# Nanobody mutations against a CI repressor-like protein

The target was the bacteriophage CI repressor-like protein from Chryseobacterium defluvii.

Target sequence: MKTKTKYEENIERISNDFPIVRRFFTAVYHVIATENLRGFHTFCVINNLNTSNMARLTKEPHRQFPLNLLTLMVEKYNFSAHWLVTGKGPLKNND

Starting nanobody, numbered sequentially along the chain: EVQLVESGGGLVQAGGSLRLSCVASGITISGNSLAWYRQPPGNERDWVATIGRRSTEYADSVKGRFTVSRDNAKNTLYLQMNSLEPEDTATYYCWDFHEIIWGQGTLVTVSS

A model of the two together, with the target as the first chain:
């Protein structure tokens, strides 16, 4: 019997009350896939992020979410700030 | 209720073609970014292709063989798969980045 991937499980743990956090991790997993990164740890290392602190956000989304994480996704990975904040519009800038 | 329902999977010989469909209900996919992923037996789900408003992206392993497209009038996402190889055997899932949901998957088996 097939089970959900660890990425699906991580997003599902994030309450729908925290949609920006959910979209942030959606964007992170997209980067891991499209840039052929080995995994979440590698994403964190190349962006100078603590892997354990980042993983904790999926379990405790009520904790203060560092706003610079959104800036990272916008400036380095070209995600739309509008989509990250509202869930609307194109996923990437210039799309 | 928001749902994505994949179909079009089946058994095909290497070198063959299939077209997968993903019908969305409860949302309108016009303007959304959507993706196809696949999960080979015993493995993690791998990204296959993404379609945005004006862009498409493909994993290196499928580039030139697979084409993602959509029909907004039918609220449907497609994956045209040509020159299939046994390594393409997997359950194929569609994904919506705006609703953050998966479909149930459709199995593609490519025999040698």
């Amino acid at each position: 019997m097939k089970t959900k991937t660890k990425y699906e499980e991580n997003i599902e743990r994030i309450s729908n009350d925290f949609p920006i956090v959910r979209r942030f991790f959606t964007a992170v997993y997209h980067v891991i896939a499209t840039e052929n990164l080995r995994g979440f740890h590698t994403f964190c290392v190349i962006n100078n992020l603590n892997t354990s602190n980042m993983a904790r956000l999926t379990k405790e989304p009520h904790r203060q979410f560092p706003l610079n994480l959104l800036t990272l996704m916008v400036e380095k990975y070209n995600f739309s700030a509008h989509w990250l904040v509202t869930g609307k519009g194109p996923l990437k800038n210039n799309d | 209720e928001v749902q994505l329902v994949e179909s079009g999977g089946g058994l095909v010989q290497a070198g063959g073609s299939l077209r997968l469909s993903c019908v969305a209900s409860g949302i309108t996919i016009s303007g959304n970014s959507l993706a196809w992923y696949r999960q080979p037996p015993g493995n993690e789900r791998d990204w296959v292709a993404t379609i945005g408003r004006r862009s498409t992206e493909y994993a290196d392993s499928v580039k030139g063989r697979f084409t993602v497209s959509r029909d907004n009038a039918k609220n449907t996402l497609y994956l045209q798969m040509n020159s299939l190889e046994p390594e393409d055997t997997a359950t194929y899932y569609c994904w919506d980045f705006h609703e953050i949901i998966w479909g149930q998957g459709t199995l593609v088996t490519v025999s040698s």

All structures and binding outcomes described here were computed rather than measured.

## Trial 1: Arg53→Phe

Arg53→Phe, in the binder's CDR2, made little predicted difference and was not kept. Arginine had rested against target Pro90 and Asp95, the last residue of the target sequence, and hydrogen-bonded to Asp95 through its backbone. Phenylalanine lost Pro90 but kept the Asp95 contacts, suggesting that the backbone mattered more here than the positive charge.

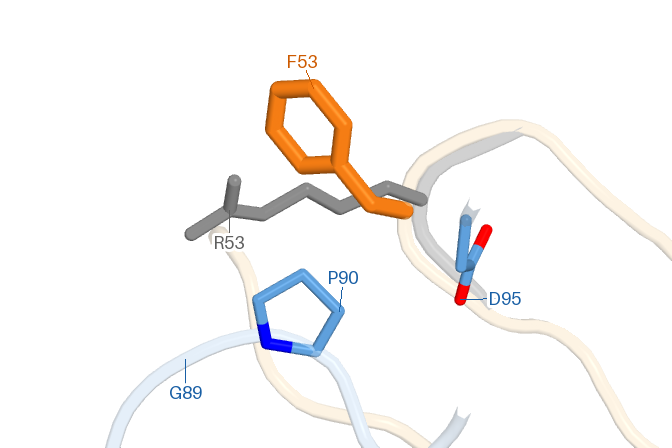
Arg53→Phe beside target Gly89, Pro90 and Asp95, with the old side chain in gray, the new one in orange and target residues in blue. Each close-up shows one of several predicted models, with close polar atoms joined by dashes; only those that persist from model to model count as bonds in the text.

## Trial 2: Ile100→Asp

Ile100→Asp, in CDR3, was predicted to destabilize the complex severely and was dropped. Isoleucine had lain against Arg22 and Arg23 on a target helix. Aspartate might seem a natural partner for them, yet no reliable binding arrangement emerged. Arginine also has a hydrocarbon stretch, and nonpolar contact with it may have been what this site needed.

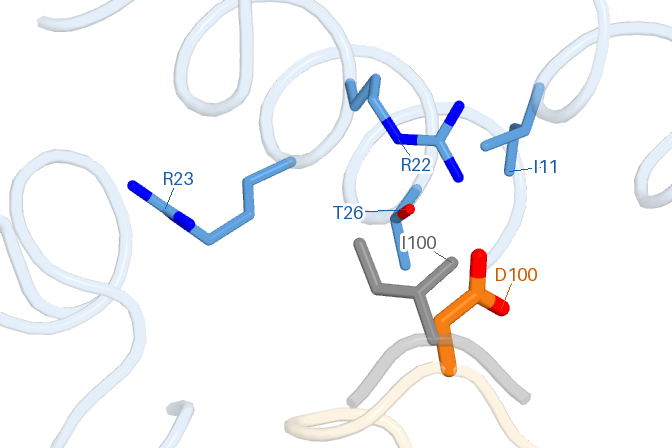
Ile100→Asp with target Ile11, Arg22, Arg23 and Thr26.

## Trial 3: Arg54→Thr

The calculation was indifferent to Arg54→Thr in CDR2, so the parent sequence stood. Threonine gave up arginine's hydrogen bond to the backbone of target Asn94, kept the contacts with target Asp95 and added a side-chain hydrogen bond to it. One polar interaction may simply have replaced another.

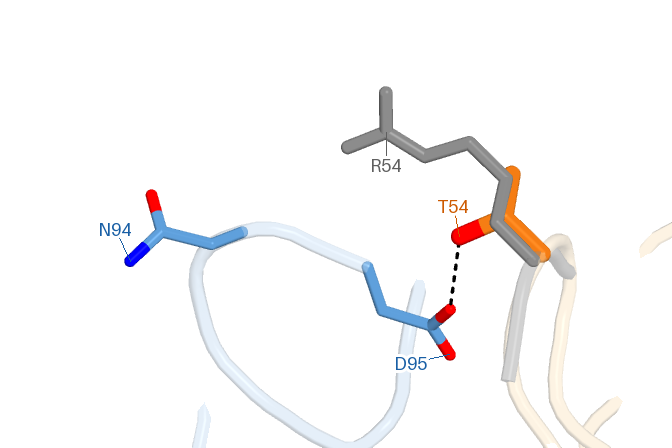
Arg54→Thr near target Asn94 and Asp95.

## Trial 4: Arg54→Lys + His98→Asn

Arg54→Lys + His98→Asn gave a predicted gain, and both mutations entered the parent sequence. Lys54 held on to target Asp95 but lost Asn94. In CDR3, His98 had leaned on target Trp83 and hydrogen-bonded to the backbone of Gly89. Asn98 left Trp83 and bonded to the backbones of both Gly87 and Gly89.

Elsewhere, binder Ser33 gained a hydrogen bond to the target Leu91 backbone, binder Asp60 gained one to target Asn36, and binder Thr50 switched from packing to hydrogen bonding with target His30. A small amide plausibly suits the exposed backbone of a glycine-rich loop, but neither mutation was tested alone.

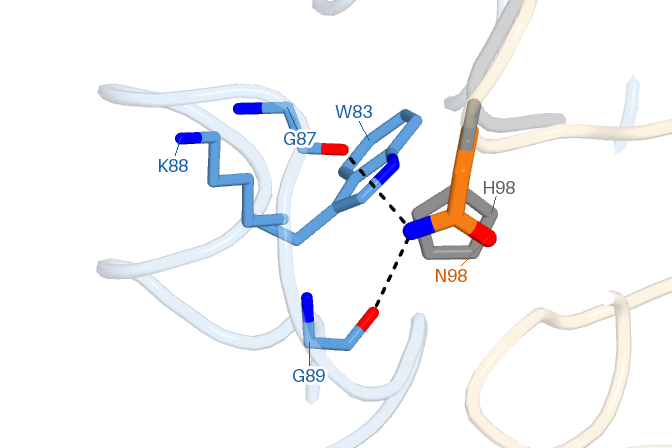
His98→Asn with target Trp83, Gly87, Lys88 and Gly89.

## Trial 5: Gly52→Glu

Gly52→Glu, in CDR2, was strongly disfavored by the calculation and was discarded. Glycine had only grazed target Asp95. Glutamate reached target Leu91, touching it and hydrogen-bonding to its backbone, but binder Arg53 and Ser55 each loosened their hold on Asp95, and the bond from binder Thr50 to target His30 disappeared. The added side chain probably crowded its neighbors, and its charge may also have repelled Asp95.

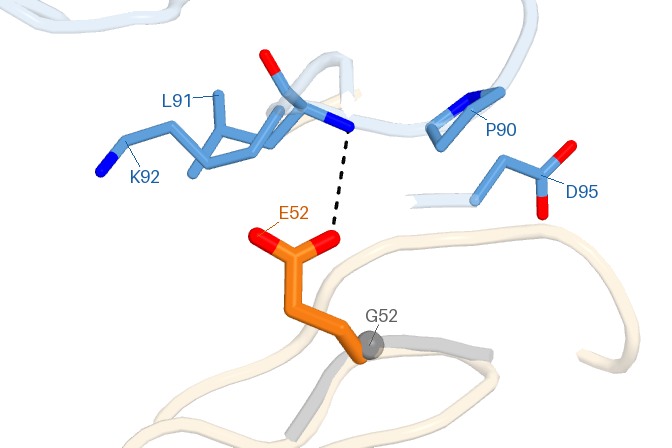
Gly52→Glu among target Pro90, Leu91, Lys92 and Asp95.

## Trial 6: Gly31→Asn + Asn98→Tyr

Gly31→Asn + Asn98→Tyr produced a predicted loss, leaving the parent sequence unchanged. In CDR1, Gly31 had skimmed target Gly89 and Pro90, and asparagine found no lasting partner. Tyr98 met target Trp83 and bonded to the backbones of Gly89 and Leu91, but lost Gly87. The hydrogen bonds that binder Ser33, Thr50 and Asp60 had gained in trial 4 also vanished. The larger ring may have disturbed the fit, although the mutation at 31 could have contributed.

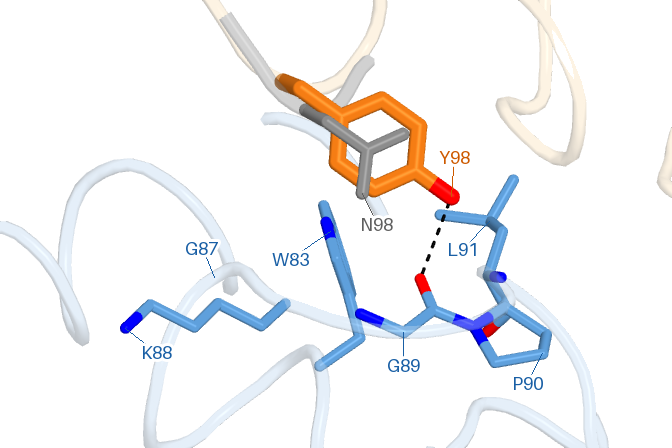
Asn98→Tyr beside target Trp83 and the loop from Gly87 to Leu91.

## Trial 7: Arg53→Lys

Arg53→Lys left predicted stability about the same and was not adopted. Like phenylalanine earlier, lysine lost target Pro90 while retaining the contact and backbone hydrogen bond with Asp95. Such different side chains behaving alike again pointed to the backbone as the useful part.

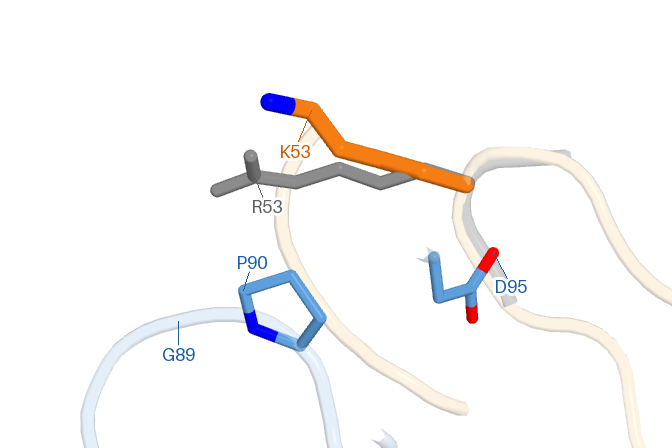
Arg53→Lys near target Gly89, Pro90 and Asp95.

## Trial 8: Ser55→Ala

Ser55→Ala, in CDR2, brought neither a predicted gain nor a loss, and serine stayed. Removing the hydroxyl removed its hydrogen bond to target Asp95, and binder Lys54 stopped pressing against that residue. The backbone bond from position 55 survived, so the hydroxyl appeared dispensable.

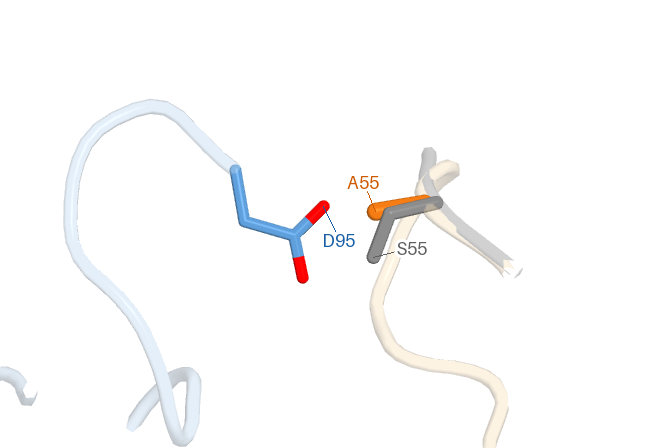
Ser55→Ala next to target Asp95.

## Trial 9: Ser33→Asn

A large predicted loss followed Ser33→Asn in CDR1, and it was rejected. Asparagine kept serine's contact and hydrogen bond with target Leu91 and added a bond to the Gly89 backbone. However, the nanobody settled into a different position. Binder Ser55 and Ile100 gained contacts, while binder Gln39, Thr50 and Arg53 lost theirs with target Thr3, His30 and Pro90, respectively. The larger side chain may have fitted only by displacing the rest of the interface.

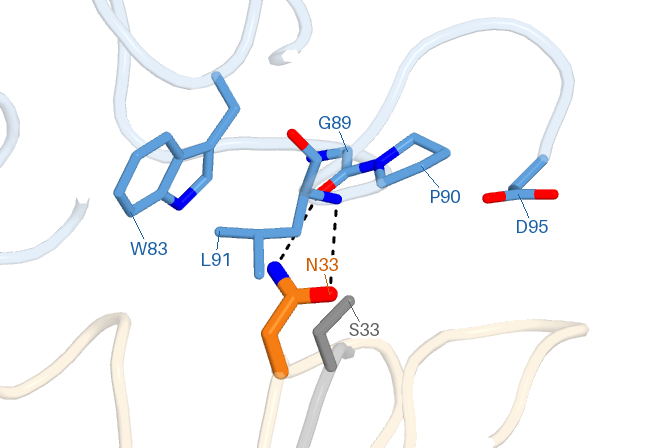
Ser33→Asn with target Trp83, Gly89, Pro90, Leu91 and Asp95.

## Trial 10: Ser33→Val + Arg53→Val

Ser33→Val + Arg53→Val was predicted to destabilize the complex greatly and was not carried forward. The original residues had held target Leu91, Pro90 and Asp95, but the variant could not be placed reliably. Position 53 had tolerated other changes, making a branched side chain at 33 the likelier problem, though the pair did not isolate it.

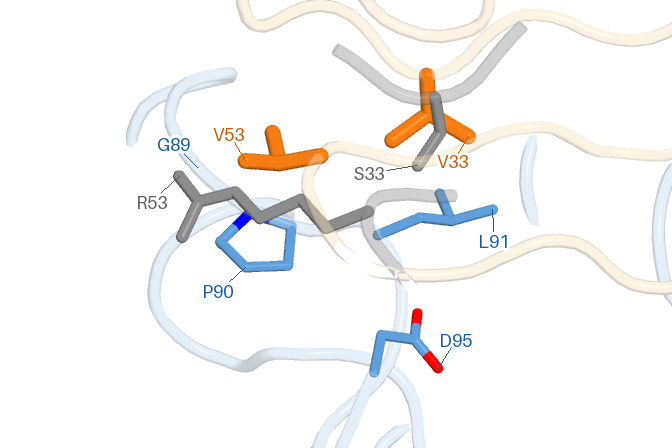
Ser33→Val + Arg53→Val near target Gly89, Pro90, Leu91 and Asp95.

## Trial 11: Gly31→Arg + Arg53→Gln

Gly31→Arg + Arg53→Gln was neutral in the calculation, and the parent sequence remained. Despite its length, Arg31 only brushed target Gly89. Gln53 lost the packing against target Pro90 and Asp95 but preserved the backbone hydrogen bond to Asp95. Neither side chain seemed to contribute much.

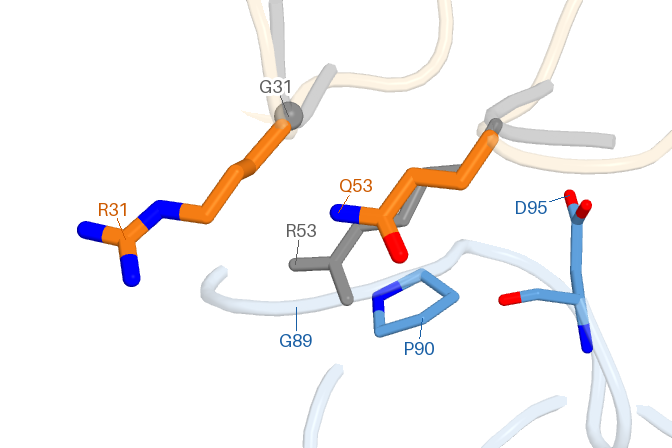
Gly31→Arg + Arg53→Gln with target Gly89, Pro90 and Asp95.

## Trial 12: Ser33→Ile + Thr50→Leu

The calculation heavily disfavored Ser33→Ile + Thr50→Leu, and both were dropped. Ser33 had hydrogen-bonded to the target Leu91 backbone, and Thr50, in CDR2, to target His30. With both hydroxyls replaced by larger nonpolar groups, no dependable complex was modelled. Crowding at 33 would fit the earlier trials, but Leu50 may have shared responsibility.

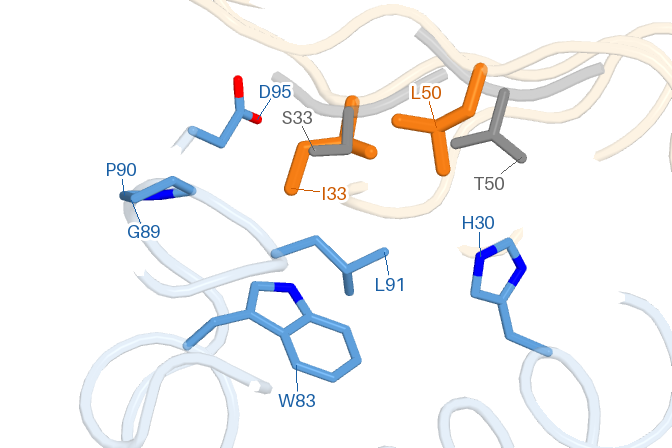
Ser33→Ile + Thr50→Leu with target His30, Trp83, Gly89, Pro90, Leu91 and Asp95.

## Trial 13: Ser33→Gly

Ser33→Gly had no appreciable predicted effect, so serine was retained. Glycine lost the hydrogen bond to target Leu91 and made only glancing contact with it. Losing the side chain was tolerated, whereas every variant that enlarged it fared badly. Small size therefore seemed more important here than the hydrogen bond.

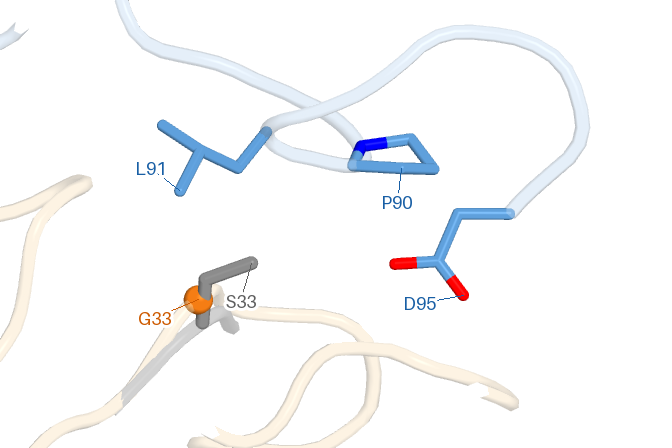
Ser33→Gly beside target Pro90, Leu91 and Asp95.

## Trial 14: Phe97→Pro

Phe97→Pro, in CDR3, was predicted to stabilize the complex substantially and joined the parent sequence. Phenylalanine had touched target Thr26, His30 and Leu91, with a backbone hydrogen bond to Trp83. Proline sat against only Trp83 and Leu91.

Binder Tyr37, in the framework, now lay against target His30 and hydrogen-bonded to it, while binder Ser33 reached target Pro90. Hydrogen bonds from binder Gln39, Thr50 and Asp60 were lost. Removing the bulky ring may have opened His30 to Tyr37, and proline may also have stiffened CDR3 in a suitable shape.

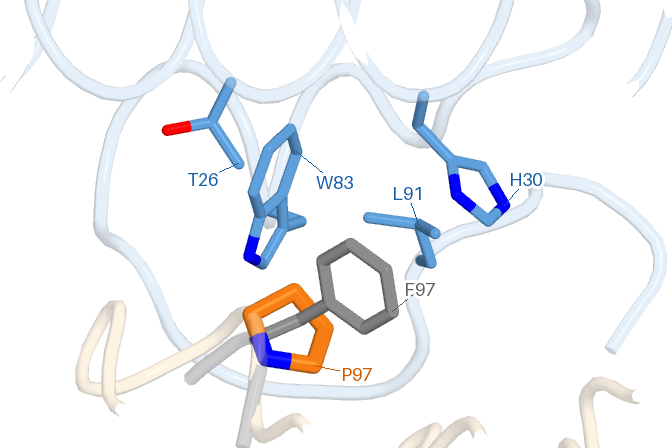
Phe97→Pro among target Thr26, His30, Trp83 and Leu91.

## Trial 15: Asn32→Leu + Gly52→Tyr

Asn32→Leu + Gly52→Tyr caused a steep predicted loss and was set aside. Asn32, in CDR1, had lain at the fringe of target Gly89 and Pro90, and Gly52 at the fringe of Asp95. The variant had no trustworthy bound structure. Given the glutamate result, a lack of room at 52 was plausible, although Leu32 was never tested separately.

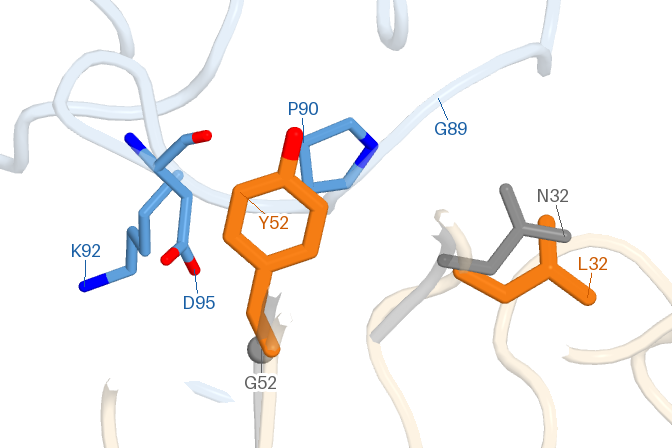
Asn32→Leu + Gly52→Tyr laid onto the parent's pose, with target Gly89, Pro90, Lys92 and Asp95.

## Trial 16: Arg53→Asn + Asn98→Lys

Arg53→Asn + Asn98→Lys was sharply disfavored by the calculation, and neither was kept. Arg53 had engaged target Pro90 and Asp95, and Asn98 the backbones of Gly87 and Gly89. Afterward, the binding position was too uncertain to read contacts from. A long, charged lysine may have been a poor substitute for the short amide at 98, but a cost from Asn53 could not be excluded.

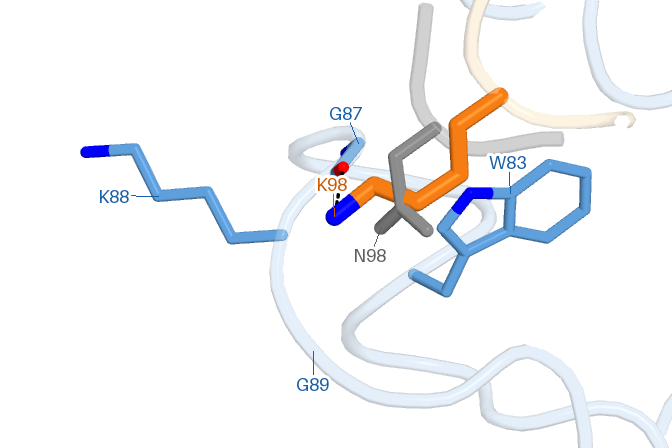
Asn98→Lys by target Trp83, Gly87, Lys88 and Gly89.

## Trial 17: Trp95→Ile + Pro97→Asp

Trp95→Ile + Pro97→Asp, both in CDR3, led to a major predicted loss and was abandoned. Binder Trp95 had covered target Thr26 and His30, while Pro97 met target Trp83 and Leu91. No convincing complex remained. Shrinking the aromatic surface or placing a charge beside hydrophobic residues could each account for this.

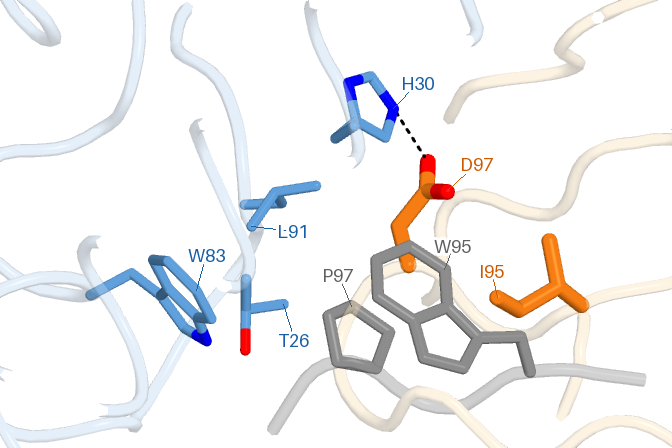
Trp95→Ile + Pro97→Asp with target Thr26, His30, Trp83 and Leu91.

## Trial 18: Gly52→Ile + Ile100→Leu

Gly52→Ile + Ile100→Leu was predicted to destabilize the complex, so the parent sequence was kept. Ile52 reached target Lys92, while Leu100 only grazed target Arg22 and Thr26, where isoleucine had sat firmly against Arg22. The nanobody moved, bringing binder Asn32 to target Gly89 and binder Thr50 and Glu57 to target His30. Binder Tyr37 lost both His30 and Ala33 of the target. Bulk at 52, a looser fit at 100, or both could have been responsible.

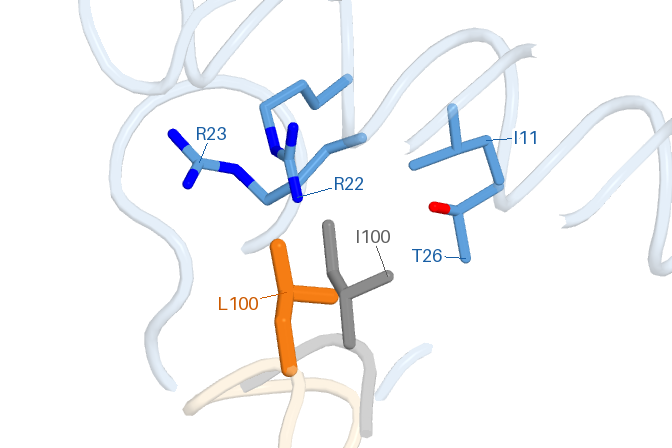
Ile100→Leu near target Ile11, Arg22, Arg23 and Thr26.

## Trial 19: Asn32→His + Ser55→Arg

The calculation favored Asn32→His + Ser55→Arg, and both were carried forward. His32 lost asparagine's faint contact with target Gly89 and Pro90 and had no steady partner. Arg55 kept the backbone hydrogen bond to target Asp95 and replaced serine's side-chain bond with packing. A positive charge near this acidic residue might have helped, but no salt bridge was seen, and the contacts did not establish which mutation produced the gain.

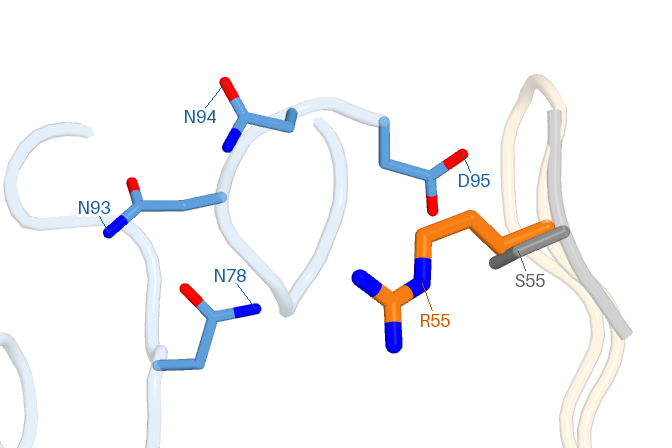
Ser55→Arg with target Asn78, Asn93, Asn94 and Asp95.

## The resulting design

The best design overall carried Asn32→His + Arg54→Lys + Ser55→Arg + Phe97→Pro + His98→Asn. It was predicted to form a much more stable complex than the starting nanobody, with a confidently modelled interface.

Final sequence: EVQLVESGGGLVQAGGSLRLSCVASGITISGHSLAWYRQPPGNERDWVATIGRKRTEYADSVKGRFTVSRDNAKNTLYLQMNSLEPEDTATYYCWDPNEIIWGQGTLVTVSS

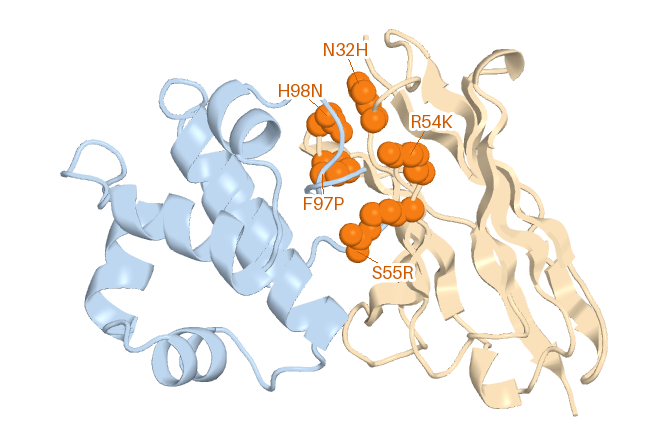
The whole final complex, with the target in pale blue, the binder in pale orange and the side chains that differ from the start as orange spheres.

## What this target wants from a binder

Against the target's helices, the predictions favored aromatic and nonpolar side chains: binder Trp95 on target Thr26 and His30, and binder Ile100 on target Arg22. The binder's framework also contributed, although these positions were never mutated. Tyr37 met target His30 and Ala33, Trp47 covered target Ala33 and Thr34, and Trp102 lay against target Glu8, with which binder Arg45 formed a salt bridge.

Along the target's terminal loop, the predictions favored compact residues. Binder Pro97, beside target Leu91, was the clearest single gain. The preferred designs also had serine or glycine at 33, glycine at 52, and asparagine at 98 to hydrogen-bond with the backbones of target Gly87 and Gly89. Binder positions 53 to 55 held target Asp95 through their backbones and accepted varied side chains, with arginine, lysine and arginine in the best design.

The calculations argued against enlarging binder positions 33 or 52 and against aspartate at 100. On the weaker evidence of paired mutations, they also disfavored tyrosine or lysine at 98 and replacing Trp95 and Pro97 with isoleucine and aspartate. An extra local hydrogen bond brought no predicted benefit when it came with disruption elsewhere in the interface.